Mutations in a nanobody modelled against a Pseudoalteromonas RICIN domain-containing protein

The nanobody covered a surface formed mainly by the N-terminal strand and C-terminal loop of the target chain, together with nearby aromatic and aliphatic side chains. The target was a RICIN domain-containing protein from Pseudoalteromonas, possibly represented here by a single domain. All structures and binding outcomes below were computed, and none came from experiment.

Target sequence: MSNNEYAISSQLSGLCMQIENASTSNGAKLEQWVCDHAKASQRFTLNSTGDDYFELKSSLSNKCVDIAGKLQTYGADIVQWQCYNGDNQRFQFIE

Starting nanobody: QVQLQESGGGLVQPGGSLRLSCAASGRIGRPSAMSWFRQAPGKEREFVAVAYWIDGSTFYADSVQGRFTVSRDDAKNTVYLQMNSLKPEDTAVYYCAIELPLRGGLQLQYWGQGTQVTVSA

Modelled complex:
Amino acid sequence: MSNNEYAISSQLSGLCMQIENASTSNGAKLEQWVCDHAKASQRFTLNSTGDDYFELKSSLSNKCVDIAGKLQTYGADIVQWQCYNGDNQRFQFIE
Amino acid sequence: QVQLQESGGGLVQPGGSLRLSCAASGRIGRPSAMSWFRQAPGKEREFVAVAYWIDGSTFYADSVQGRFTVSRDDAKNTVYLQMNSLKPEDTAVYYCAIELPLRGGLQLQYWGQGTQVTVSA
């Protein structure tokens, strides 16, 4: 795993996010899976957007992690999508 | 942006001691946990120890319980691994890992490059 790569995990499950089927397509879902840092589908790079926010890009597809559906209901999809600098594609550390 | 810097590895004789450090730097926020893992040649990476920030709890692999102690410096986002009574079986590359929560319920997991510990008669 290179210096600029991260895994993404859920605090609830401890499982890692991976790109479903190792897809490179827009709209491919991120799913929870047993953590395996050797898989490119579970590695992401952090790219600052010039403020306190950053993008997370798949090391496999170079697409952005995207929170589809802004509703605060369970079942909102996390997908990869072409980066467009939208709020659904920006993340921030907890201070 | 996030950097982990492991240090303190080296060559030591059986029965000796080493203290490893792992410092997190960059724009990282507050970690939820920092951990030590190790990987011997030809073997899979194995858990060694973890320190949690929320309640200060620590846990150890059975193979190091009583010999290794993990501690932390909250102000510096640094964790230490004190390794006592070292055995040849402890020879490995030791990796630090950090869990960094994000707003919205996800967290990043990041691994350092490792530091070599060699215990040789």

Numbering is sequential along each chain and follows no antibody scheme. Initially, most contacts came from the binder's third complementarity-determining region (CDR3). Its Pro101, Arg103, Gln107 and Gln109 formed backbone hydrogen bonds with target Ile94, Gln92, Ser9 and Ala7, respectively, while its leucines 100, 102, 106 and 108 met hydrophobic side chains. Each step introduced mutations into the incumbent, the best binder so far, and was judged against it.

Step 1 put tryptophan in place of Leu100, tyrosine in place of Gln107 and tryptophan in place of Leu108, all in CDR3. The variant ranked lower. Leu100 had rested on target Phe93, Gln107 on target Ser9 and Gln11, and Leu108 among target Tyr6, Phe54, Leu56 and Phe93. No reliable arrangement of the new complex emerged. Crowding at the enclosed position 108 was plausible, although all three side chains grew together.

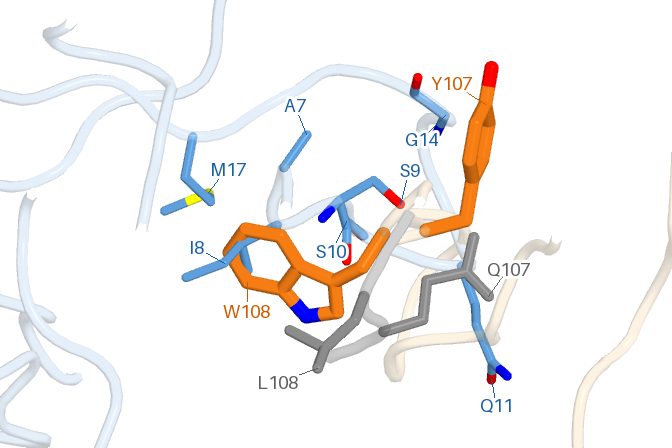
Tryptophan at 108 and tyrosine at 107 (orange), overlaid on the earlier pose with the old side chains (gray), near target Ala7, Ile8, Ser9 and Gln11 (blue). Dashes in these pictures mark polar contacts in a single prediction; the discussion ignores those that don't recur across predictions.

Step 2 tried glycine in place of Arg27 in CDR1 and aspartate in place of Tyr110 in CDR3, and predicted affinity decreased. Arg27 had formed a salt bridge with target Asp52, and Tyr110 had lain against target Tyr6. The variant could not be placed with confidence, perhaps because it lacked both the charge pair and the aromatic contact.

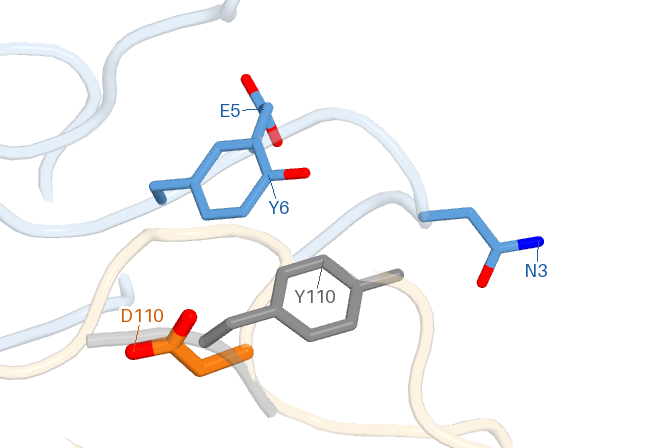
Aspartate at 110, overlaid on the earlier pose, near target Asn3, Glu5 and Tyr6.

In step 3, glycine in place of Pro101 and histidine in place of Leu102 were expected to hurt. The proline had contacted target Ile94, and the leucine target Phe54, Phe91 and Phe93. The new binding geometry was uncertain. Glycine may have loosened the loop, and polar histidine may have suited the phenylalanine cluster poorly.

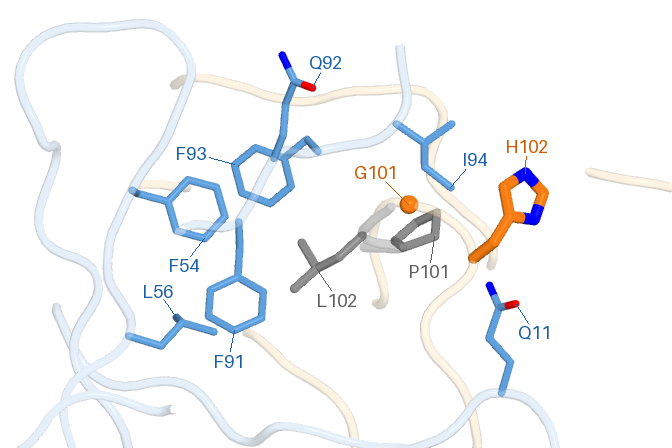
Glycine at 101 and histidine at 102, overlaid on the earlier pose, with target Phe54, Phe91, Phe93 and Ile94.

Step 4 introduced arginine in place of Trp53 in CDR2 and methionine in place of Leu100. This better predicted binder became the incumbent. Trp53 had lacked a steady partner, whereas arginine grazed the oppositely charged target Glu95. The flexible methionine kept the contact with target Phe93 and also reached Tyr6. Either mutation could have contributed. Elsewhere, binder Arg27 gained hydrogen bonds to target Ser48 and Asp52, and binder Arg103 exchanged its bonds to target Gln92 for contact with Ile67.

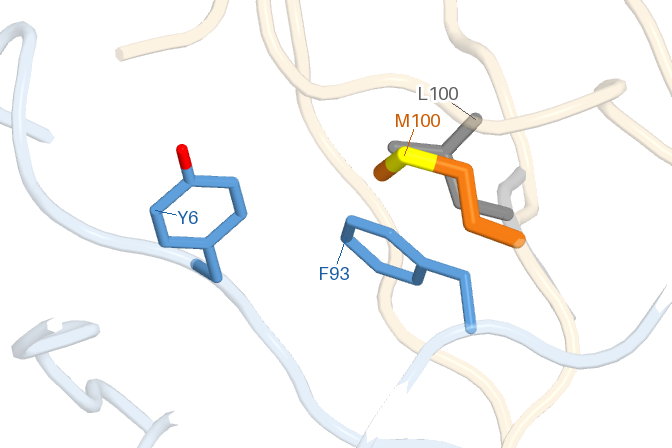
Methionine at 100 beside target Tyr6 and Phe93.

Step 5 combined serine in place of Gly29 in CDR1 with glutamine in place of Leu106 in CDR3. Predicted affinity decreased sharply. Gly29 had only brushed target Phe93, but Leu106 had nestled against target Ile8, Met17 and Ile78. No dependable pose was found. Burying an amide among these nonpolar residues would probably be costly, though the serine could also have mattered.

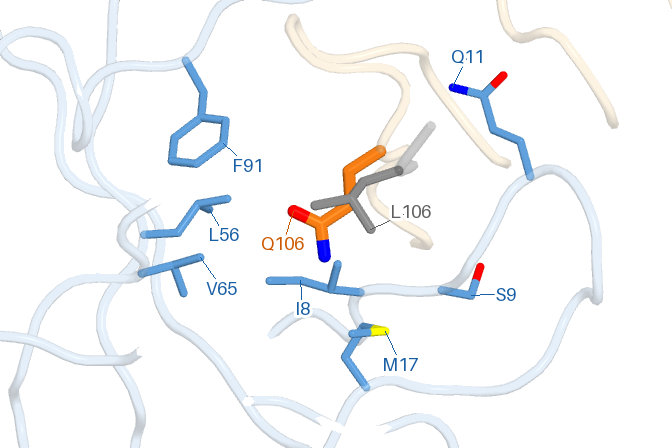
Glutamine at 106, overlaid on the earlier pose, near target Ile8, Gln11 and Met17.

Step 6 placed lysine in place of Pro101, leucine in place of Gln107 and isoleucine in place of Gln109. The set was predicted to be tolerated without gain, so the incumbent stayed. All three positions kept their backbone bonds to target Ile94, Ser9 and Ala7, while both side-chain hydrogen bonds to target Ser9 disappeared. Backbone pairing can accommodate different side chains, which may explain the tolerance.

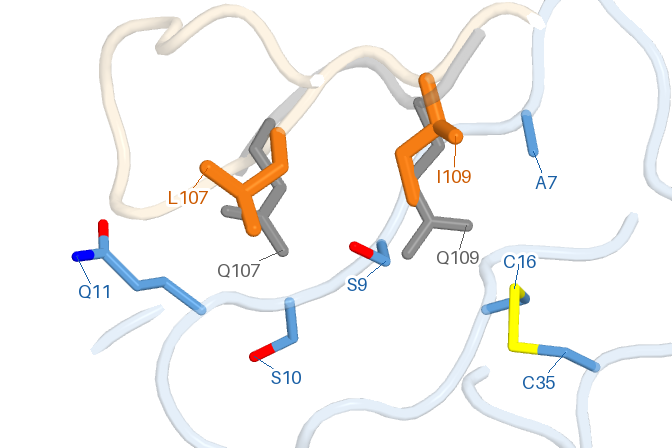
Leucine at 107 and isoleucine at 109 with target Ala7, Ser9 and Gln11.

With serine in place of Ile54 in CDR2 and leucine in place of Gln107, step 7 gave a poorer predicted binder. Neither residue at 54 made steady contact. Leu107 again kept the backbone bond to target Ser9 without the side-chain bond. Binder Leu102 and Leu106 lost hydrogen bonds to target Gln11, and Leu102 left target Phe91. Most of these losses had also occurred in step 6, so the contacts did not clearly explain the decline.

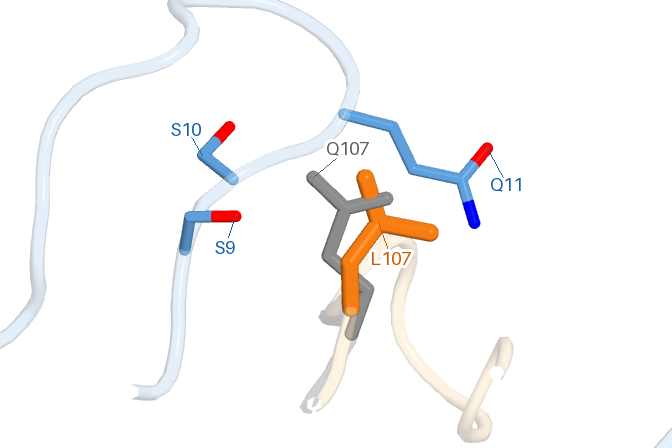
Leucine at 107 beside target Ser9, Ser10 and Gln11.

Step 8 paired lysine in place of Pro101 with leucine in place of Gln107. Predicted affinity was essentially unchanged, and the pair was not retained. Like their predecessors, Lys101 lay against target Ile94 and Leu107 against target Gln11, with backbone pairing intact. Comparison with step 6 suggested that isoleucine at 109 had made little difference there.

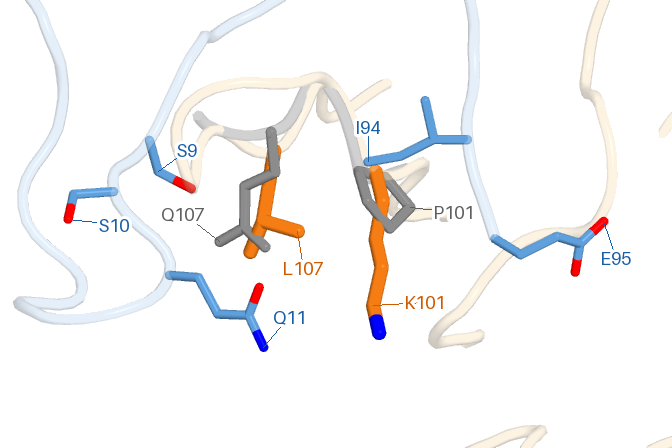
Lysine at 101 and leucine at 107 with target Ser9, Gln11, Ile94 and Glu95.

In step 9, serine in place of Gly29 and aspartate in place of Leu106 were predicted to be severely damaging. The complex had no trustworthy geometry. A carboxylate would be expensive to strip of water in the leucine's site among target Ile8, Met17 and Ile78. As in step 5, however, the accompanying serine prevented blaming position 106 alone.

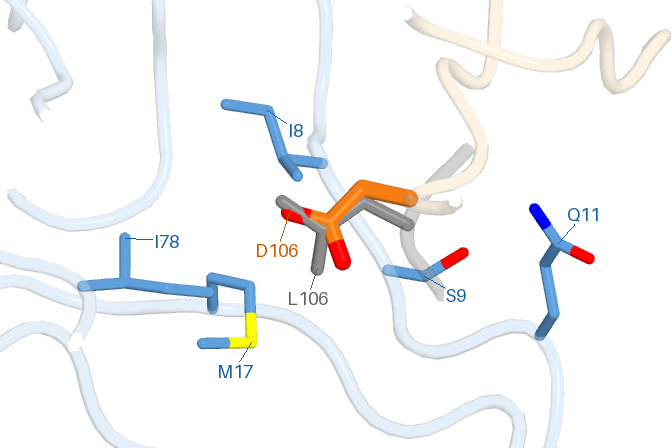
Aspartate at 106, overlaid on the earlier pose, near target Ile8, Met17 and Ile78.

Step 10 used lysine in place of Pro101 and alanine in place of Gly104, both in CDR3. The variant ranked higher, and both mutations were carried forward. Lys101 preserved the backbone bond to target Ile94 but now leaned on target Gln11. Ala104 lightly touched target Ile67, where glycine had made no steady contact. Alanine may have restrained the loop, but the contacts offered only a partial explanation, since binder Arg103 and Leu108 lost touch with target Ile67 and Phe54, respectively.

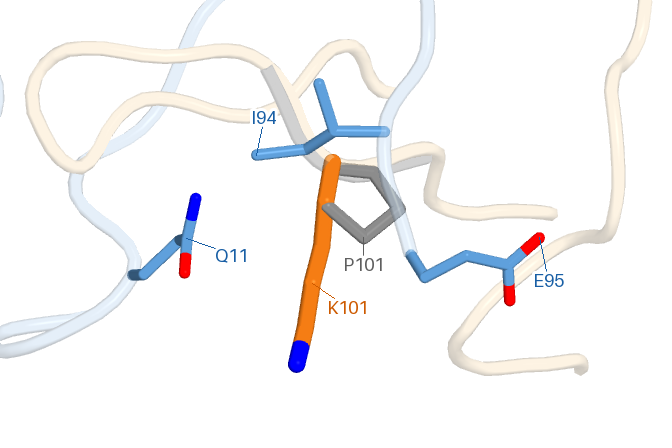
Lysine at 101 with target Gln11, Ile94 and Glu95.

Step 11 tested alanine in place of Arg27 and serine in place of Leu102, giving a far poorer predicted binder. Arg27 had bonded to the backbone of target Asp52 and Tyr53, and Leu102 had contacted target Phe54, Phe91 and Phe93. The variant's placement was unreliable. Both replacements were probably too short to maintain these interactions, and serine offered little to a hydrophobic site.

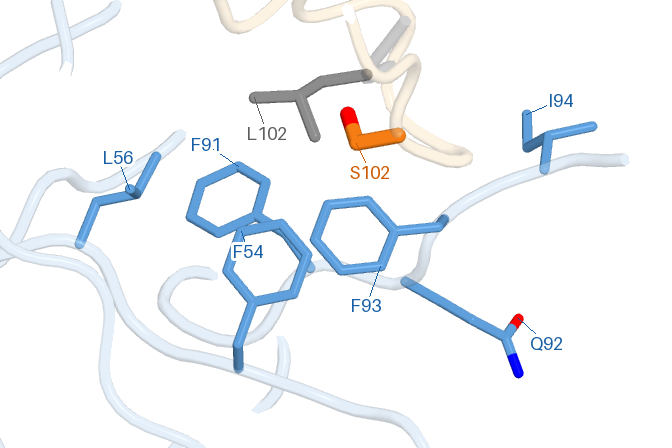
Serine at 102 with target Phe54, Leu56, Phe91 and Phe93.

Alanine in place of Gly105 and glutamine in place of Leu106 made up step 12, which ranked much lower. Gly105 had paired with the backbone of target Gln11, next to the leucine's site on target Ile8, Met17 and Ile78. No convincing complex was obtained. A polar residue at 106 had now fared badly without serine at 29, strengthening the case for a hydrophobic requirement, although alanine might itself have distorted the loop.

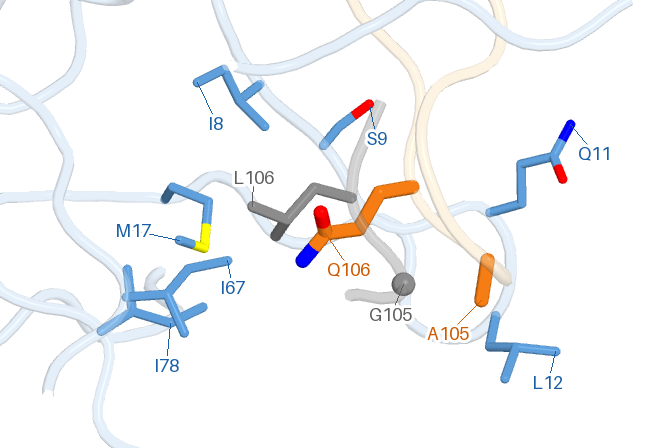
Alanine at 105 and glutamine at 106 with target Ile8, Gln11, Met17 and Ile78.

Step 13 introduced aspartate in place of Gly29 and proline in place of Gln109. Together they were expected to hurt greatly. Gln109 had paired with the backbone of target Ala7, and proline, which lacks an amide hydrogen, could have broken that pairing. Aspartate also added charge where glycine had skimmed target Phe93. The resulting pose was too uncertain to distinguish these explanations.

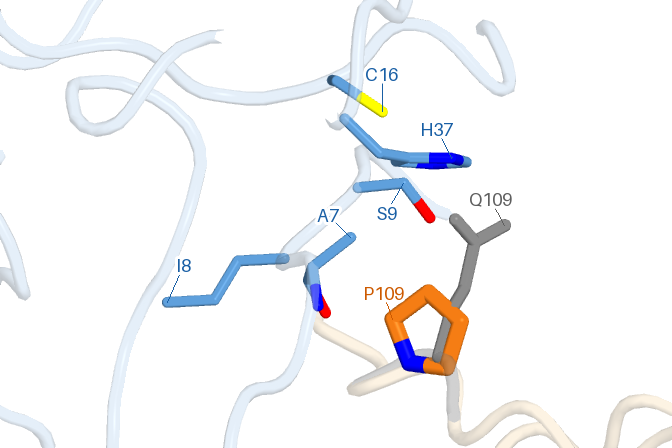
Proline at 109, overlaid on the earlier pose, near target Ala7, Ser9 and His37.

In step 14, leucine in place of Gln107 was combined with lysine in place of Gln109. Predicted affinity increased, establishing a new incumbent. Both positions kept their backbone bonds to the target strand and gave up side-chain bonds to target Ser9, while Leu107 stayed against target Gln11. Binder Arg103 regained target Ile67, but other contacts were lost, including that of binder Met100 with target Tyr6. The source of the gain was not evident.

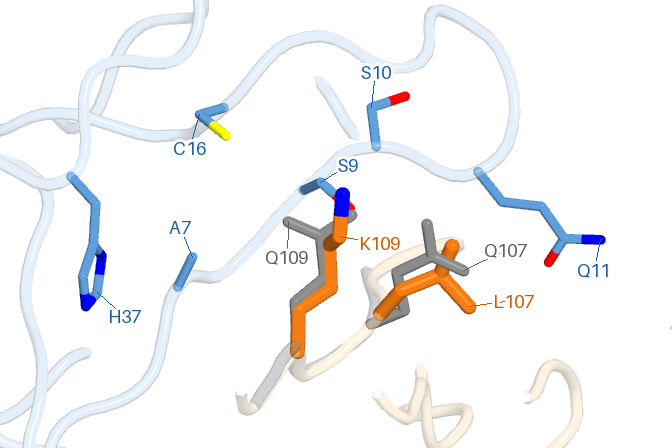
Leucine at 107 and lysine at 109 with target Ala7, Ser9, Gln11 and His37.

Step 15 put tyrosine in place of Lys101 and tryptophan in place of Leu102, and the variant ranked far lower. The lysine had adjoined target Ile94, and the leucine target Phe54, Phe91 and Phe93. The new binder could not be positioned reliably. Tryptophan may have been too bulky for this site despite being hydrophobic, though an effect of tyrosine could not be excluded.

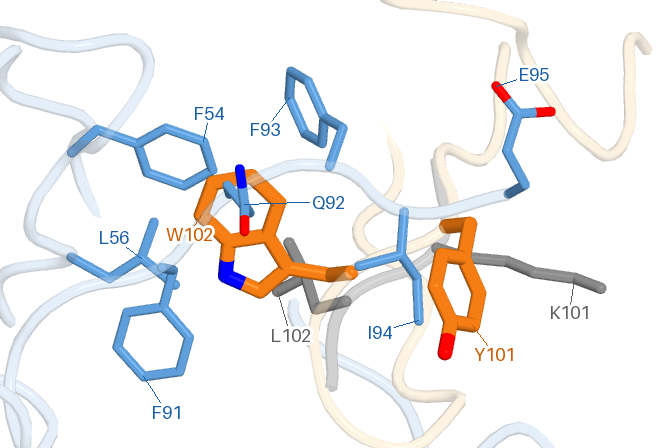
Tyrosine at 101 and tryptophan at 102, overlaid on the earlier pose, with target Phe54, Phe91, Phe93 and Ile94.

Step 16 brought alanine in place of Pro31 in CDR1, phenylalanine in place of Met100 and isoleucine in place of Lys109. The combination was predicted to be advantageous and was adopted. Phe100 kept the contact with target Phe93, now between two aromatic rings. Ile109 retained the backbone bond to target Ala7, and position 31 still had no steady partner. Binder Arg30, Glu44 and Tyr110 gained contacts with target Phe93, Val34 and Asn3, respectively, although losses included the salt bridge from Arg30 to target Glu95. Better packing around target Phe93 may have helped, but no mutation was isolated.

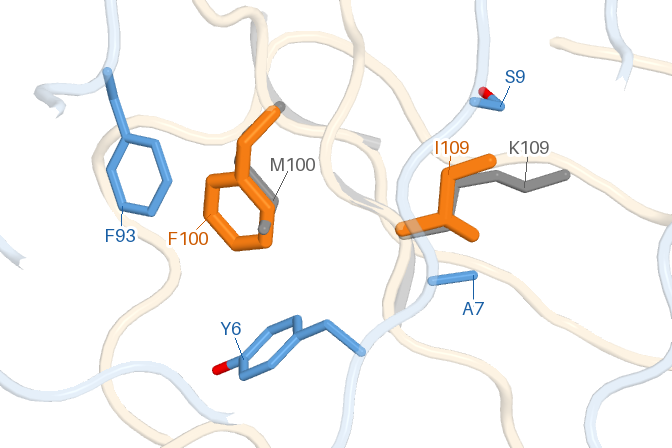
Phenylalanine at 100 and isoleucine at 109 with target Tyr6, Ala7, Ser9 and Phe93.

Step 17 tried leucine in place of Lys101 and serine in place of Leu107, and predicted affinity decreased markedly. Backbone pairing survived at both positions. Leu101 touched target Gln11 and Ile94 but lacked the lysine's contact with target Glu95, while Ser107 no longer rested on target Gln11. The contacts just gained by binder Arg30 and Glu44 also vanished. Removing a positive charge near the target's glutamate, shortening the side chain at 107, or both may have been responsible.

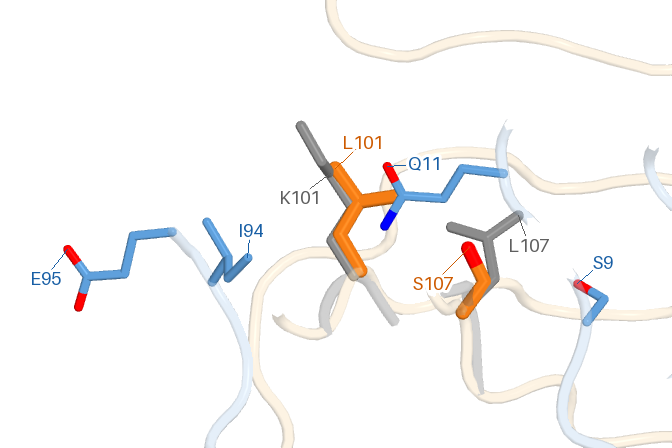
Leucine at 101 and serine at 107 with target Ser9, Gln11, Ile94 and Glu95.

The best design overall came from step 16. It was a far better predicted binder than the starting nanobody and had a confidently modelled interface. The mutations carried through were Ala31, Arg53, Phe100, Lys101, Ala104, Leu107 and Ile109.

Final nanobody: QVQLQESGGGLVQPGGSLRLSCAASGRIGRASAMSWFRQAPGKEREFVAVAYRIDGSTFYADSVQGRFTVSRDDAKNTVYLQMNSLKPEDTAVYYCAIEFKLRAGLLLIYWGQGTQVTVSA

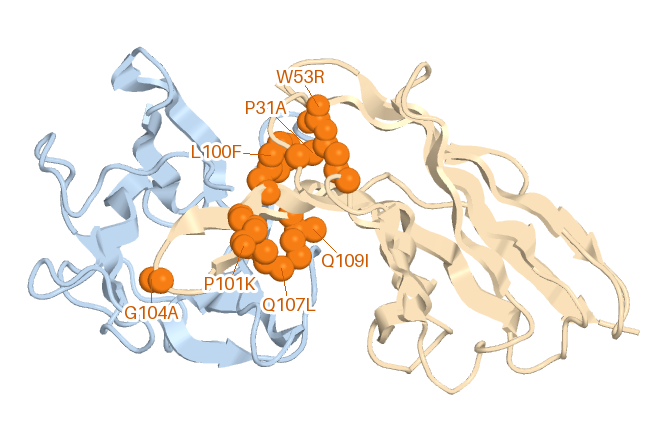
The whole final complex, with the target pale blue, the binder pale orange and side chains that differ from the start as orange spheres.

The predictions favored a CDR3 that paired its backbone with both ends of the target chain: binder positions 105, 107 and 109 with target Gln11, Ser9 and Ala7, and position 101 with target Ile94. They also favored medium-sized hydrophobic anchors, namely binder Leu102 against target Phe54 and Phe93, Leu106 against target Ile8 and Ile78, and Leu108 against target Tyr6, Leu56 and Phe93.

Around these anchors, the preferred combinations had methionine or phenylalanine at 100, lysine at 101, alanine at 104 and a side chain at 107 long enough to reach target Gln11, such as leucine. They kept binder Arg27 and Tyr110, while position 109 accepted glutamine, lysine or isoleucine. Although mutations were always judged in groups, the predictions argued against polar residues at 102 or 106, tryptophan at 102 or 108, serine at 107, proline at 109 and replacement of binder Gly29 or Gly105.